A lone arginine sits among acidic side chains in a surface loop of the target, an MmcQ/YjbR family DNA-binding protein from an Acidimicrobiales bacterium. Beside that loop lie helices that mix glutamates with nonpolar residues, and a 116-residue nanobody is modelled against this patch.

Target: MLNKLRSVVLSLPGVEERVSHHAPSFYVRSKSFCRFHDVEFGSDDRVALWCRAPSGAAAELSTAEPERFFQPTPSASGVFADWLGVYLDTVGSDAPDWKELGAMLEEAYRLVAPKRLAAELDQR

Starting nanobody: EVQLVESGGGLVQAGGSLGLSCSASGLTGYFIFFGWYRQAPGKQREFVARIRRTGKANYADTVKGRFTISRDNAKNTVYLQMNSLKPEDTAVYYCSSFHIMLGRYWGQGTLVTVSS

The predicted pose of the binder on its target:
């Protein structure tokens, strides 16, 4: 799962990976937009990604399809308040859809990327 | 811009069937799912059915086994087949979609009246 996530997000202009709070995290110009979580780095047994989302989207998606989506618990400072959680350890009809995840990750990137870097993506 | 246009509403007797369609235009970006909601007079809008691009569908308990949602990706059209209709199914039916960046869109609605 982590290598597949890397193949998607590291293809975006200016993205770099760092470890932050014991989890692989992805940044553009010092702003994070995606994190990878597995059992080694979390308090639960799930494998997931967290990504930025438009205000209200995480609540709507987690209500509609709680088997695939969740709202990450915000830190005490509220840092993850508009982030979306996506389970990656699902199977069958709820298994990760990497076309859908690719679109979500691109939009998460666009929420934080400088306009000139986001414009490079539009040229592709 | 995204536009959702419903059709197929009308008057039908209890026990009958009716098919609704929703034509989508202006589709840009990625939509997580398309669906149907309904609103009876004096009541809040309620979920009926939704369908992912993969074809997986989910239904409200009140319509499960009677209604079928489907989609034709080539025509950008979503369908709701309603069988074994009851007077309680009388409502304005709204097509809806959820865009990954822009959120939810609604159609104008189509009236379904089920007479006893």
């Amino acid at each position: 799962m982590l290598n597949k996530l890397r193949s998607v997000v590291l293809s975006l202009p200016g993205v770099e990976e760092r470890v932050s709070h014991h989890a692989p995290s992805f940044y553009v110009r010092s702003k994070s937009f995606c994190r990878f979580h597995d059992v080694e780095f979390g308090s639960d047994d799930r494998v997931a990604l967290w990504c930025r989302a438009p205000s209200g989207a995480a609540a709507e998606l987690s209500t509609a399809e709680p088997e695939r989506f969740f709202q990450p618990t915000p830190s005490a400072s509220g840092v993850f308040a508009d982030w979306l959680g996506v389970y990656l350890d699902t199977v069958g009809s709820d298994a990760p859809d990497w076309k859908e995840l690719g679109a979500m990750l691109e939009e998460a990137y666009r929420l934080v990327a400088p306009k000139r870097l986001a414009a490079e993506l539009d040229q592709r | 811009e995204v536009q959702l246009v419903e059709s197929g509403g009308g008057l039908v007797q209890a026990g009958g069937s009716l098919g609704l369609s929703c034509s989508a235009s202006g589709l840009t970006g990625y939509f997580i799912f398309f669906g149907w909601y309904r609103q009876a007079p004096g009541k809040q809008r309620e979920f009926v059915a939704r369908i992912r691009r993969t074809g997986k569908a989910n239904y409200a308990d009140t319509v499960k086994g009677r209604f079928t949602i489907s989609r034709d990706n080539a025509k950008n059209t979503v369908y709701l087949q309603m069988n074994s209709l009851k007077p309680e199914d009388t409502a304005v039916y709204y097509c809806s979609s959820f865009h990954i960046m822009l959120g939810r869109y609604w159609g104008q609605g189509t009236l379904v009246t089920v007479s006893s």

Every structure here is predicted, and every effect on binding is scored by computer rather than measured. Residues are numbered sequentially along each chain, without an antibody numbering scheme. In each round a script makes one swap in the working design, the best nanobody so far, which at first is the starting one.

## Round 1: position 52

Swapping arginine 52 to serine in CDR2 scores below the working design. The nanobody's arginine forms salt bridges with the target's Glu65, Glu67 and Asp94, hydrogen-bonds to the backbone of Ser93, and lies against Arg68 despite their like charges. Serine has neither the charge nor the reach for this, and the model finds no reliable pose.

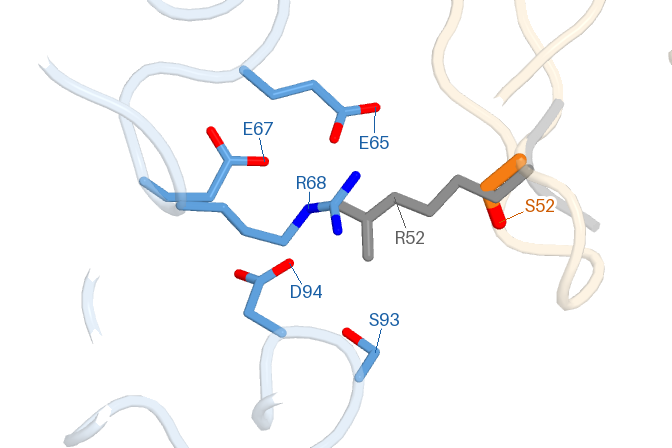
Arginine 52 (gray) to serine (orange), overlaid on the earlier pose, with target Glu65, Glu67, Arg68, Ser93 and Asp94 in blue. These views use one predicted model apiece and draw its polar contacts as dashes; the description keeps to bonds found in a majority of the models.

## Round 2: position 33

With phenylalanine 33 to threonine, in CDR1, the design again scores lower. The ring rests on the target's Ala64, at the end of a helix. A small, polar threonine probably cannot cover that methyl group as well, though the variant's placement is too uncertain to show it.

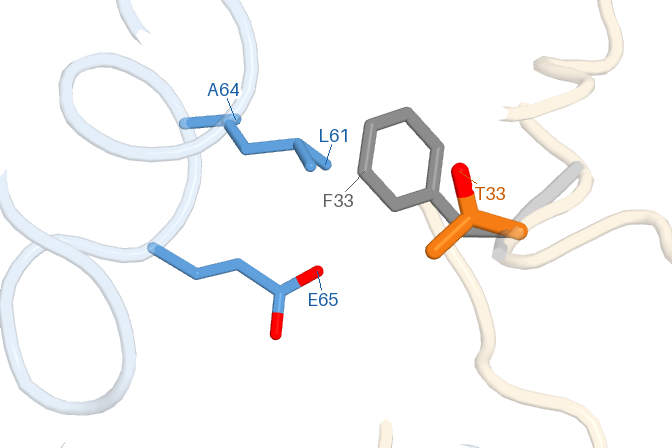
Phenylalanine 33 to threonine, with target Leu61, Ala64 and Glu65.

## Round 3: position 52

Arginine 52 to threonine comes in below the working design, without a dependable pose. Threonine adds a methyl group to serine but remains short and neutral, so it presumably leaves the target's acidic cluster without its central partner.

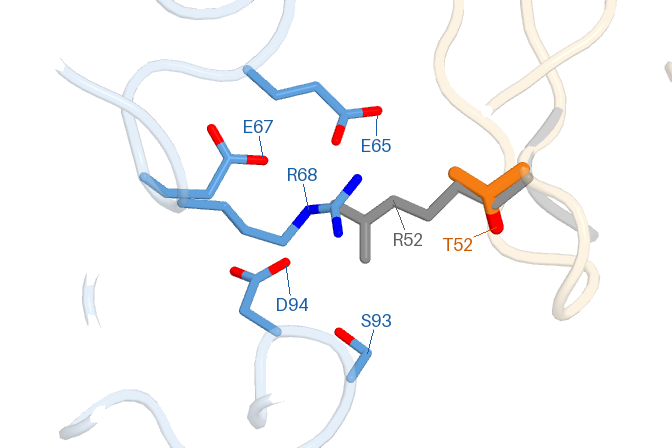
Arginine 52 to threonine, overlaid on the earlier pose, with target Glu65, Glu67, Arg68, Ser93 and Asp94.

## Round 4: position 32

Changing isoleucine 32 to leucine in CDR1 scores below the working design. The isoleucine fits against the target's Leu61, Glu100 and Met104, spanning two helices. Leucine is the same size and similarly nonpolar, yet the docking becomes uncertain, which suggests that the position of the branch matters here.

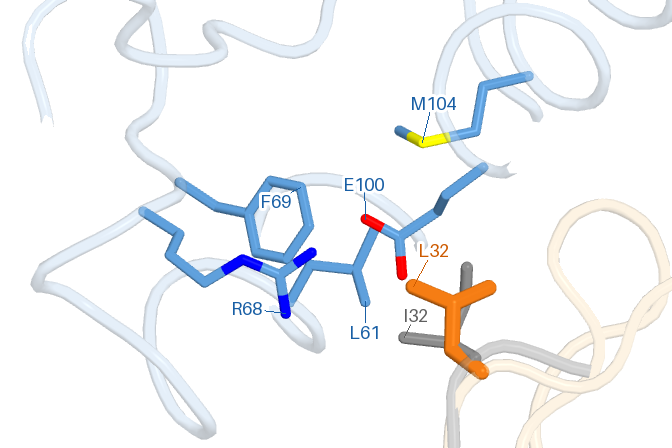
Isoleucine 32 to leucine, with target Leu61, Arg68, Phe69, Glu100 and Met104.

## Round 5: position 98

Phenylalanine 98 to asparagine, in CDR3, also scores lower. The ring lies along a target helix, over Ala57, Glu60 and Leu61. A small amide is likely a poor substitute for that broad nonpolar face, and no convincing complex emerges.

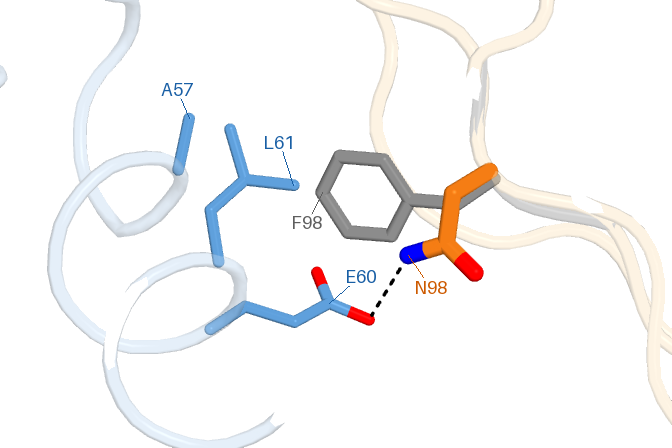
Phenylalanine 98 to asparagine, with target Ala57, Glu60 and Leu61.

## Round 6: position 58

The swap of asparagine 58 to arginine, in CDR2, scores below the working design. Asparagine only grazes the target's Glu65, and a positive charge might seem to suit that neighbour. Yet the model cannot place the variant with confidence, and the slight original contact does not explain why.

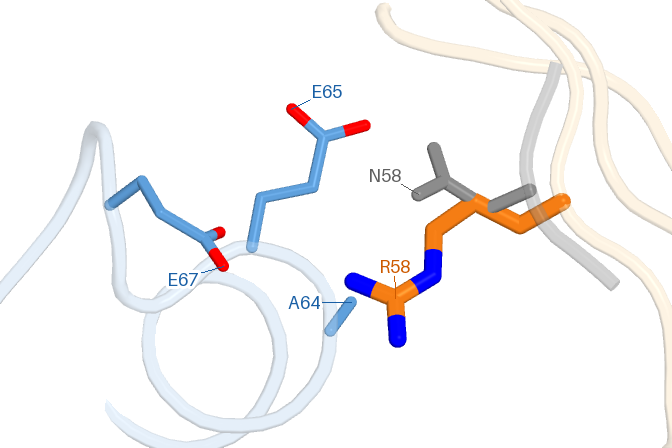
Asparagine 58 to arginine, with target Ala64, Glu65 and Glu67.

## Round 7: position 52

Taking arginine 52 to valine leaves the design scoring below the working one, its pose unresolved. Valine offers nothing to the target's carboxylates, so a small nonpolar residue apparently serves no better than a small polar one.

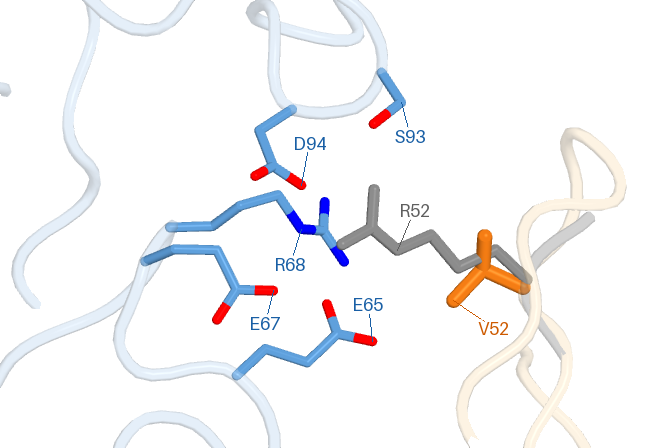
Arginine 52 to valine, overlaid on the earlier pose, with target Glu65, Glu67, Arg68, Ser93 and Asp94.

## Round 8: position 30

Tyrosine 30 to arginine, in CDR1, scores below the working design. The tyrosine leans on the target's Glu100 and Ala103. Arginine could in principle pair with the glutamate, but no trustworthy pose results; the target's nearby Lys99 may make a positive charge less welcome.

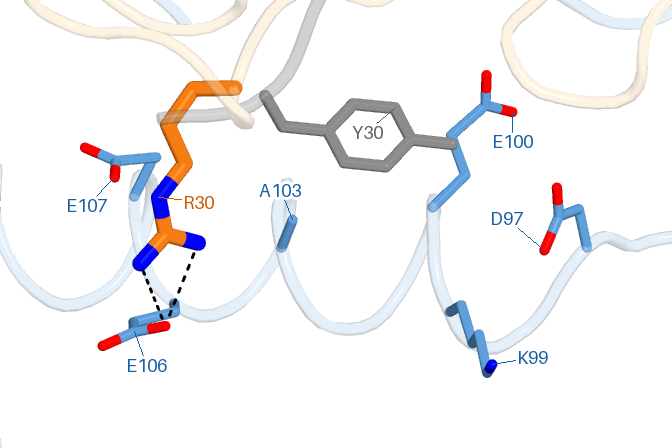
Tyrosine 30 to arginine, with target Asp97, Lys99, Glu100, Ala103, Glu106 and Glu107.

## Round 9: position 32

For isoleucine 32 to tryptophan, the score falls below that of the working design, and the binding mode is unclear. The indole may be too large for the space by the target's Leu61 and Met104. Together with the leucine result, this points to a site that is particular about shape.

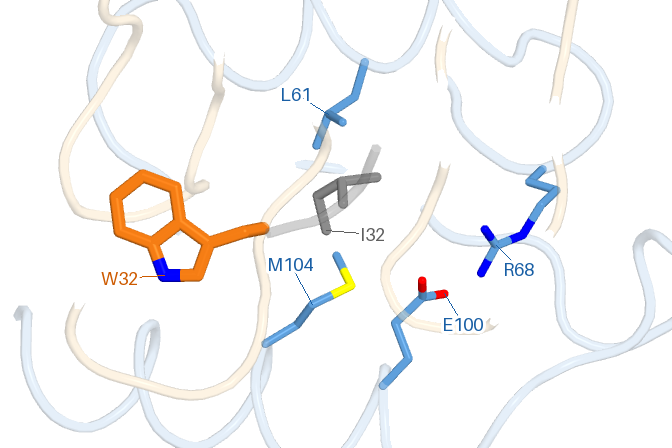
Isoleucine 32 to tryptophan, with target Leu61, Arg68, Glu100 and Met104.

## Round 10: position 30

Tyrosine 30 to isoleucine scores above the working design and is carried forward. Where the ring touched the target's Glu100 and Ala103, isoleucine settles against Lys99. A compact aliphatic group may sit more comfortably along this helix, though the exchange of contacts does not by itself account for the gain.

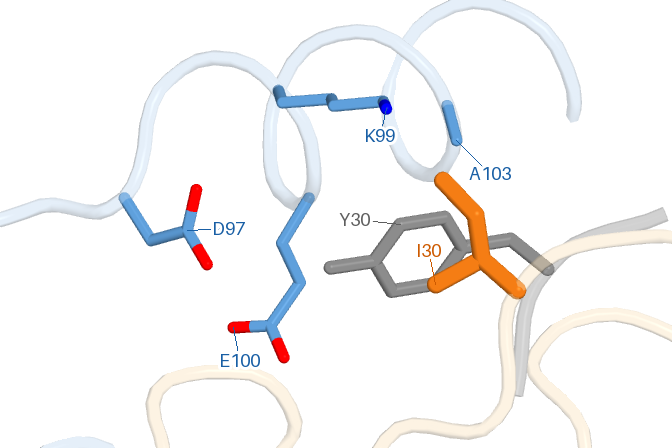
Tyrosine 30 to isoleucine, with target Asp97, Lys99, Glu100 and Ala103.

## Round 11: position 98

Phenylalanine 98 to arginine scores far below the working design, which now carries Ile30. Although the target's Glu60 is at hand, the ring also covers Ala57 and Leu61, and a charged group probably suits them badly. As with asparagine, the model settles on no firm pose.

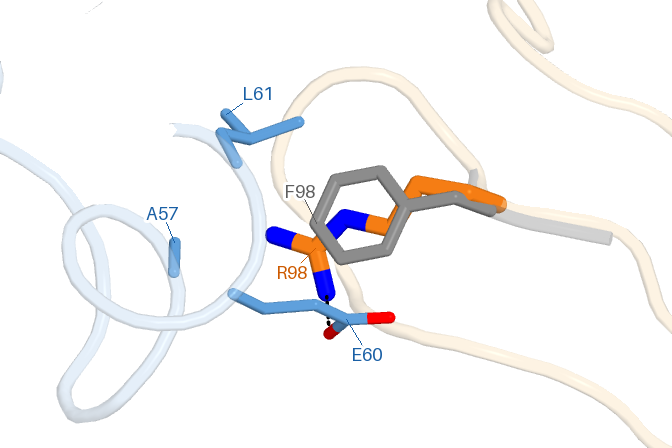
Phenylalanine 98 to arginine, with target Ala57, Glu60 and Leu61.

## Round 12: position 52

Replacing the side chain from arginine 52 to isoleucine puts the score far below the working design. Isoleucine could mimic some of arginine's packing against the target's Glu65 and Arg68, but none of its salt bridges. The complex is no longer predicted reliably.

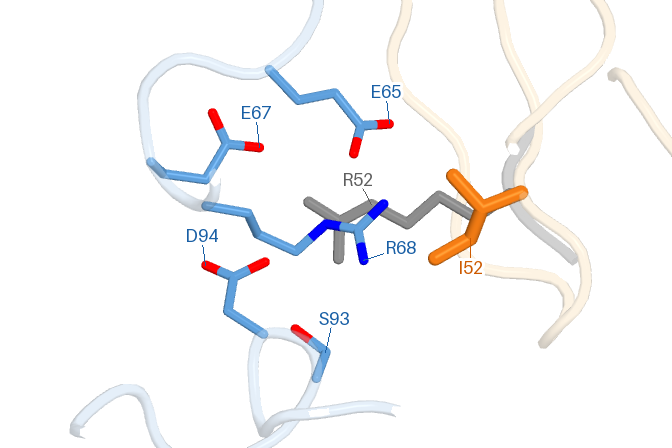
Arginine 52 to isoleucine, overlaid on the earlier pose, with target Glu65, Glu67, Arg68, Ser93 and Asp94.

## Round 13: position 100

Isoleucine 100 to tryptophan, in CDR3, scores far above the working design and is kept. Isoleucine touches the target's Ala103 and Met104. Tryptophan gives up Ala103 but reaches Cys51 and Leu84 in the strands, Ala53 and Pro54 in a loop, and Leu61, Met104 and Glu107 in the helices. It also hydrogen-bonds to the backbone of Met104.

The likely reading is that the indole fills a largely nonpolar pocket that isoleucine only caps, with its NH finding a polar partner. Elsewhere, the nanobody's Ile30, Phe33 and Arg53 gain contact with the target's Met104, Glu65 and Asp97 respectively, while its Arg52 stops packing against Glu65 but keeps the salt bridge.

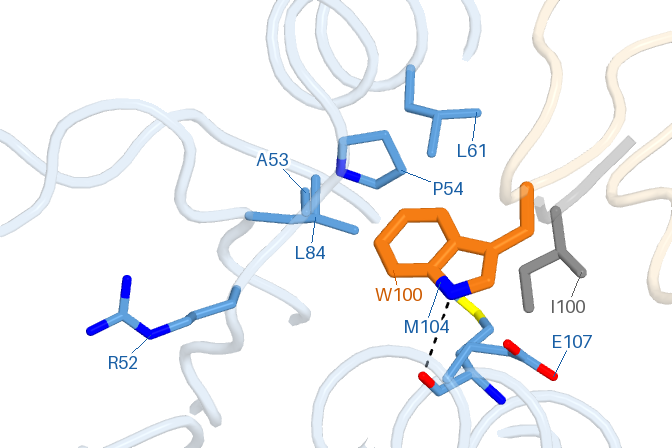
Isoleucine 100 to tryptophan, with the target's Arg52, Ala53, Pro54, Leu61, Leu84, Met104 and Glu107.

## Round 14: position 52

Arginine 52 to serine, now alongside Ile30 and Trp100, scores far below the working design. Once more there is no credible pose. Filling the pocket evidently does not make up for losing the bridges to the target's Glu65, Glu67 and Asp94.

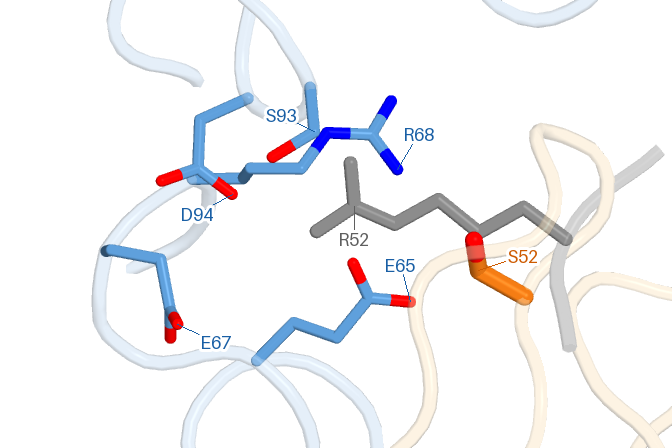
Arginine 52 to serine, with target Glu65, Glu67, Arg68, Ser93 and Asp94.

## Round 15: position 98

With phenylalanine 98 to leucine, the design scores far lower. Leucine still meets the target's Glu60 and Leu61 but misses Ala57. The nanobody's Ile30, Ile32 and Arg50 also lose their packing on the target's Met104, Phe69 and Glu65 respectively. Being nonpolar seems insufficient here; the ring's breadth may help seat the whole interface.

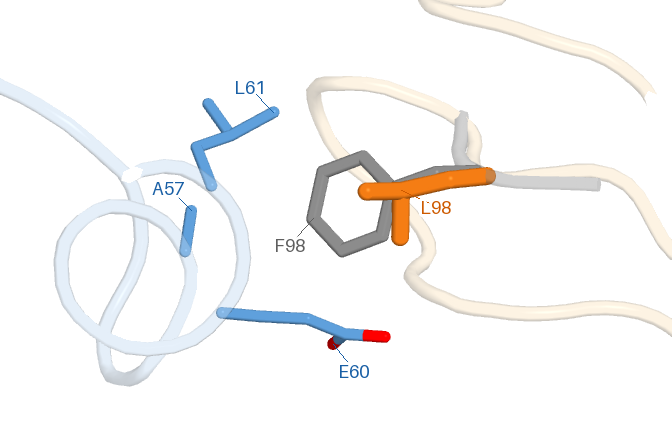
Phenylalanine 98 to leucine, with target Ala57, Glu60 and Leu61.

## Round 16: position 52

In the Trp100 background, arginine 52 to isoleucine scores far below the working design. This time there is a pose to read, and isoleucine merely rests on the target's Glu65, with arginine's salt bridges and hydrogen bond gone.

The nanobody's Arg53 and Lys56 pick up bridges to the target's Glu100 and Glu67, and Ile30 touches Glu100. Meanwhile its Ile32 slips off Phe69 and Glu100, and Phe33 off Glu65. Neighbouring positive charges apparently cannot stand in for one placed within the cluster.

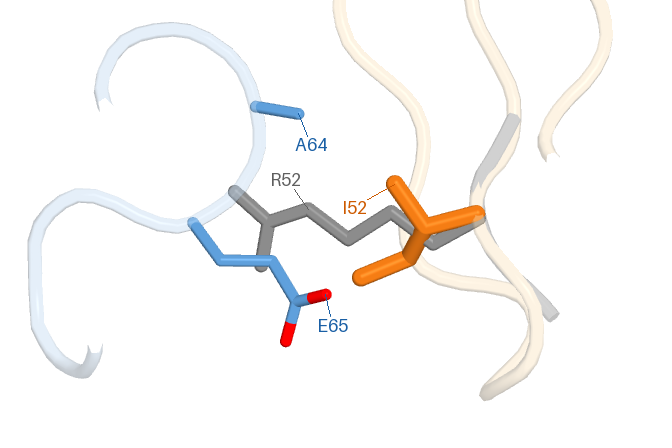
Arginine 52 to isoleucine, the old binder overlaid on the new pose, with target Ala64 and Glu65.

## Round 17: position 50

Swapping arginine 50 to leucine in CDR2 scores above the working design and is carried forward. Leucine keeps the packing against the target's Glu65 but gives up the salt bridge to it and a hydrogen bond to the backbone of Ala64. The nanobody's Asn58 gains a hydrogen bond to the target's Glu67, while Phe33 leaves Glu65 and Arg52 lets go of the Ser93 backbone.

These contacts do not clearly explain the improvement. Possibly the charge at 50 is redundant, since the nanobody's Arg52 already pairs with Glu65, and leucine is cheaper to strip of water.

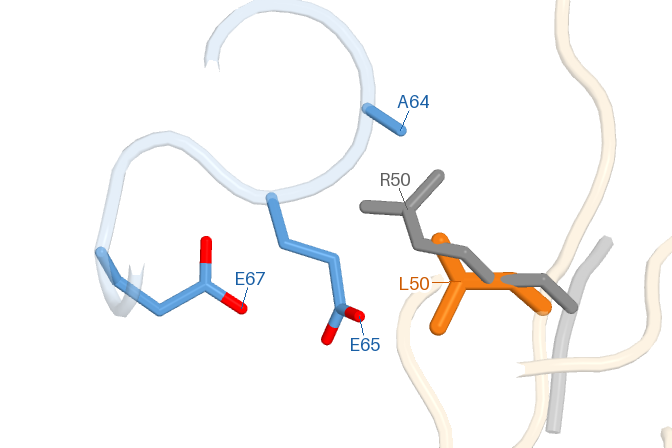
Arginine 50 to leucine, with target Ala64, Glu65 and Glu67.

## Round 18: position 32

Isoleucine 32 to lysine scores far below the working design. By now the isoleucine nestles among the target's Leu61, Phe69, Glu100 and Met104. Lysine would bring a charge into mostly nonpolar surroundings, probably at a cost that Glu100 cannot repay, and the model loses confidence in the pose.

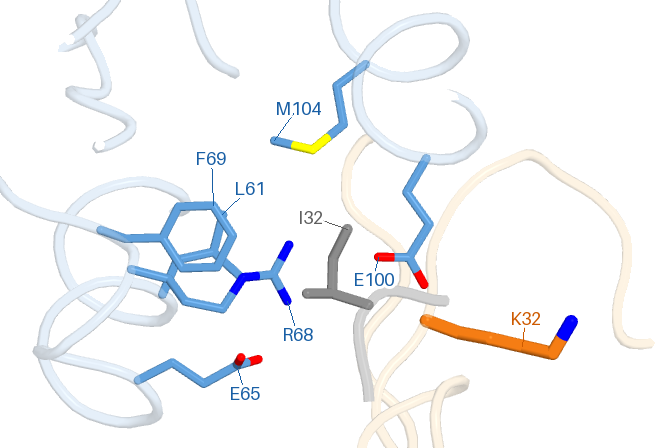
Isoleucine 32 to lysine, with target Leu61, Glu65, Arg68, Phe69, Glu100 and Met104.

## Round 19: position 101

Methionine 101 to isoleucine, in CDR3, scores below the working design. Methionine stretches across the target's Pro54, Glu107 and Leu111, whereas isoleucine retains only Glu107. The shorter, branched chain seems unable to reach the nonpolar partners.

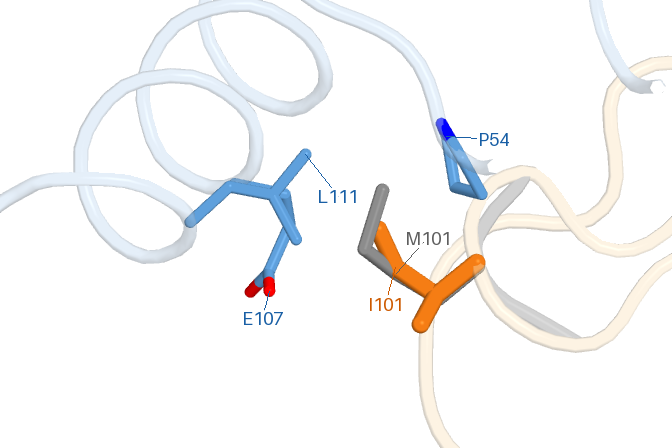
Methionine 101 to isoleucine, with target Pro54, Glu107 and Leu111.

## What the target wants

The best design is the one from round 17, combining tyrosine 30 to isoleucine, isoleucine 100 to tryptophan and arginine 50 to leucine. It scores far above the start, and its interface is predicted with confidence.

Final nanobody: EVQLVESGGGLVQAGGSLGLSCSASGLTGIFIFFGWYRQAPGKQREFVALIRRTGKANYADTVKGRFTISRDNAKNTVYLQMNSLKPEDTAVYYCSSFHWMLGRYWGQGTLVTVSS

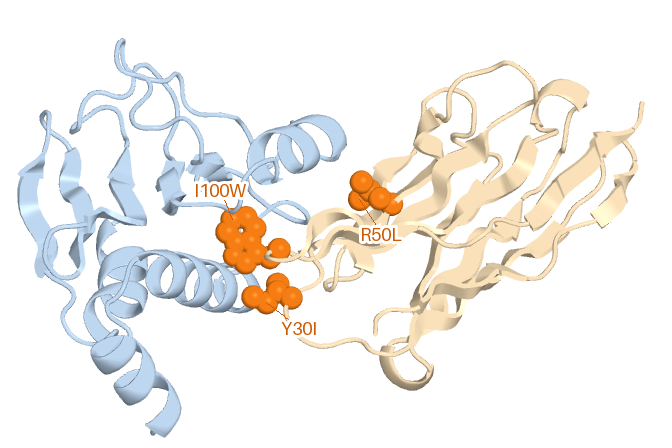
The final complex, with the target pale blue, the nanobody pale orange and the side chains that differ from the start as orange spheres.

The predictions favor a closely fitted nonpolar core beside a well-placed charge. On the nanobody, that means tryptophan at 100 for the pocket lined by the target's Pro54, Leu61, Leu84 and Met104, and arginine at 52 for the cluster of Glu65, Glu67 and Asp94. Around these, they favor phenylalanine's broad ring at 98 and 33, isoleucine's particular shape at 32, methionine's reach at 101, and aliphatic side chains at 30 and 50. The nanobody's Arg53, Lys56 and Arg104 bridge to the target's Asp97, Asp94 and Glu60 respectively, but no swap tests their worth.

The predictions disfavor short neutral residues at 52, smaller side chains at 33 and 98, and extra bulk at 32. They also caution against adding positive charge simply because a target glutamate is near: arginine at 30, 58 or 98 and lysine at 32 all score below the residues they replace.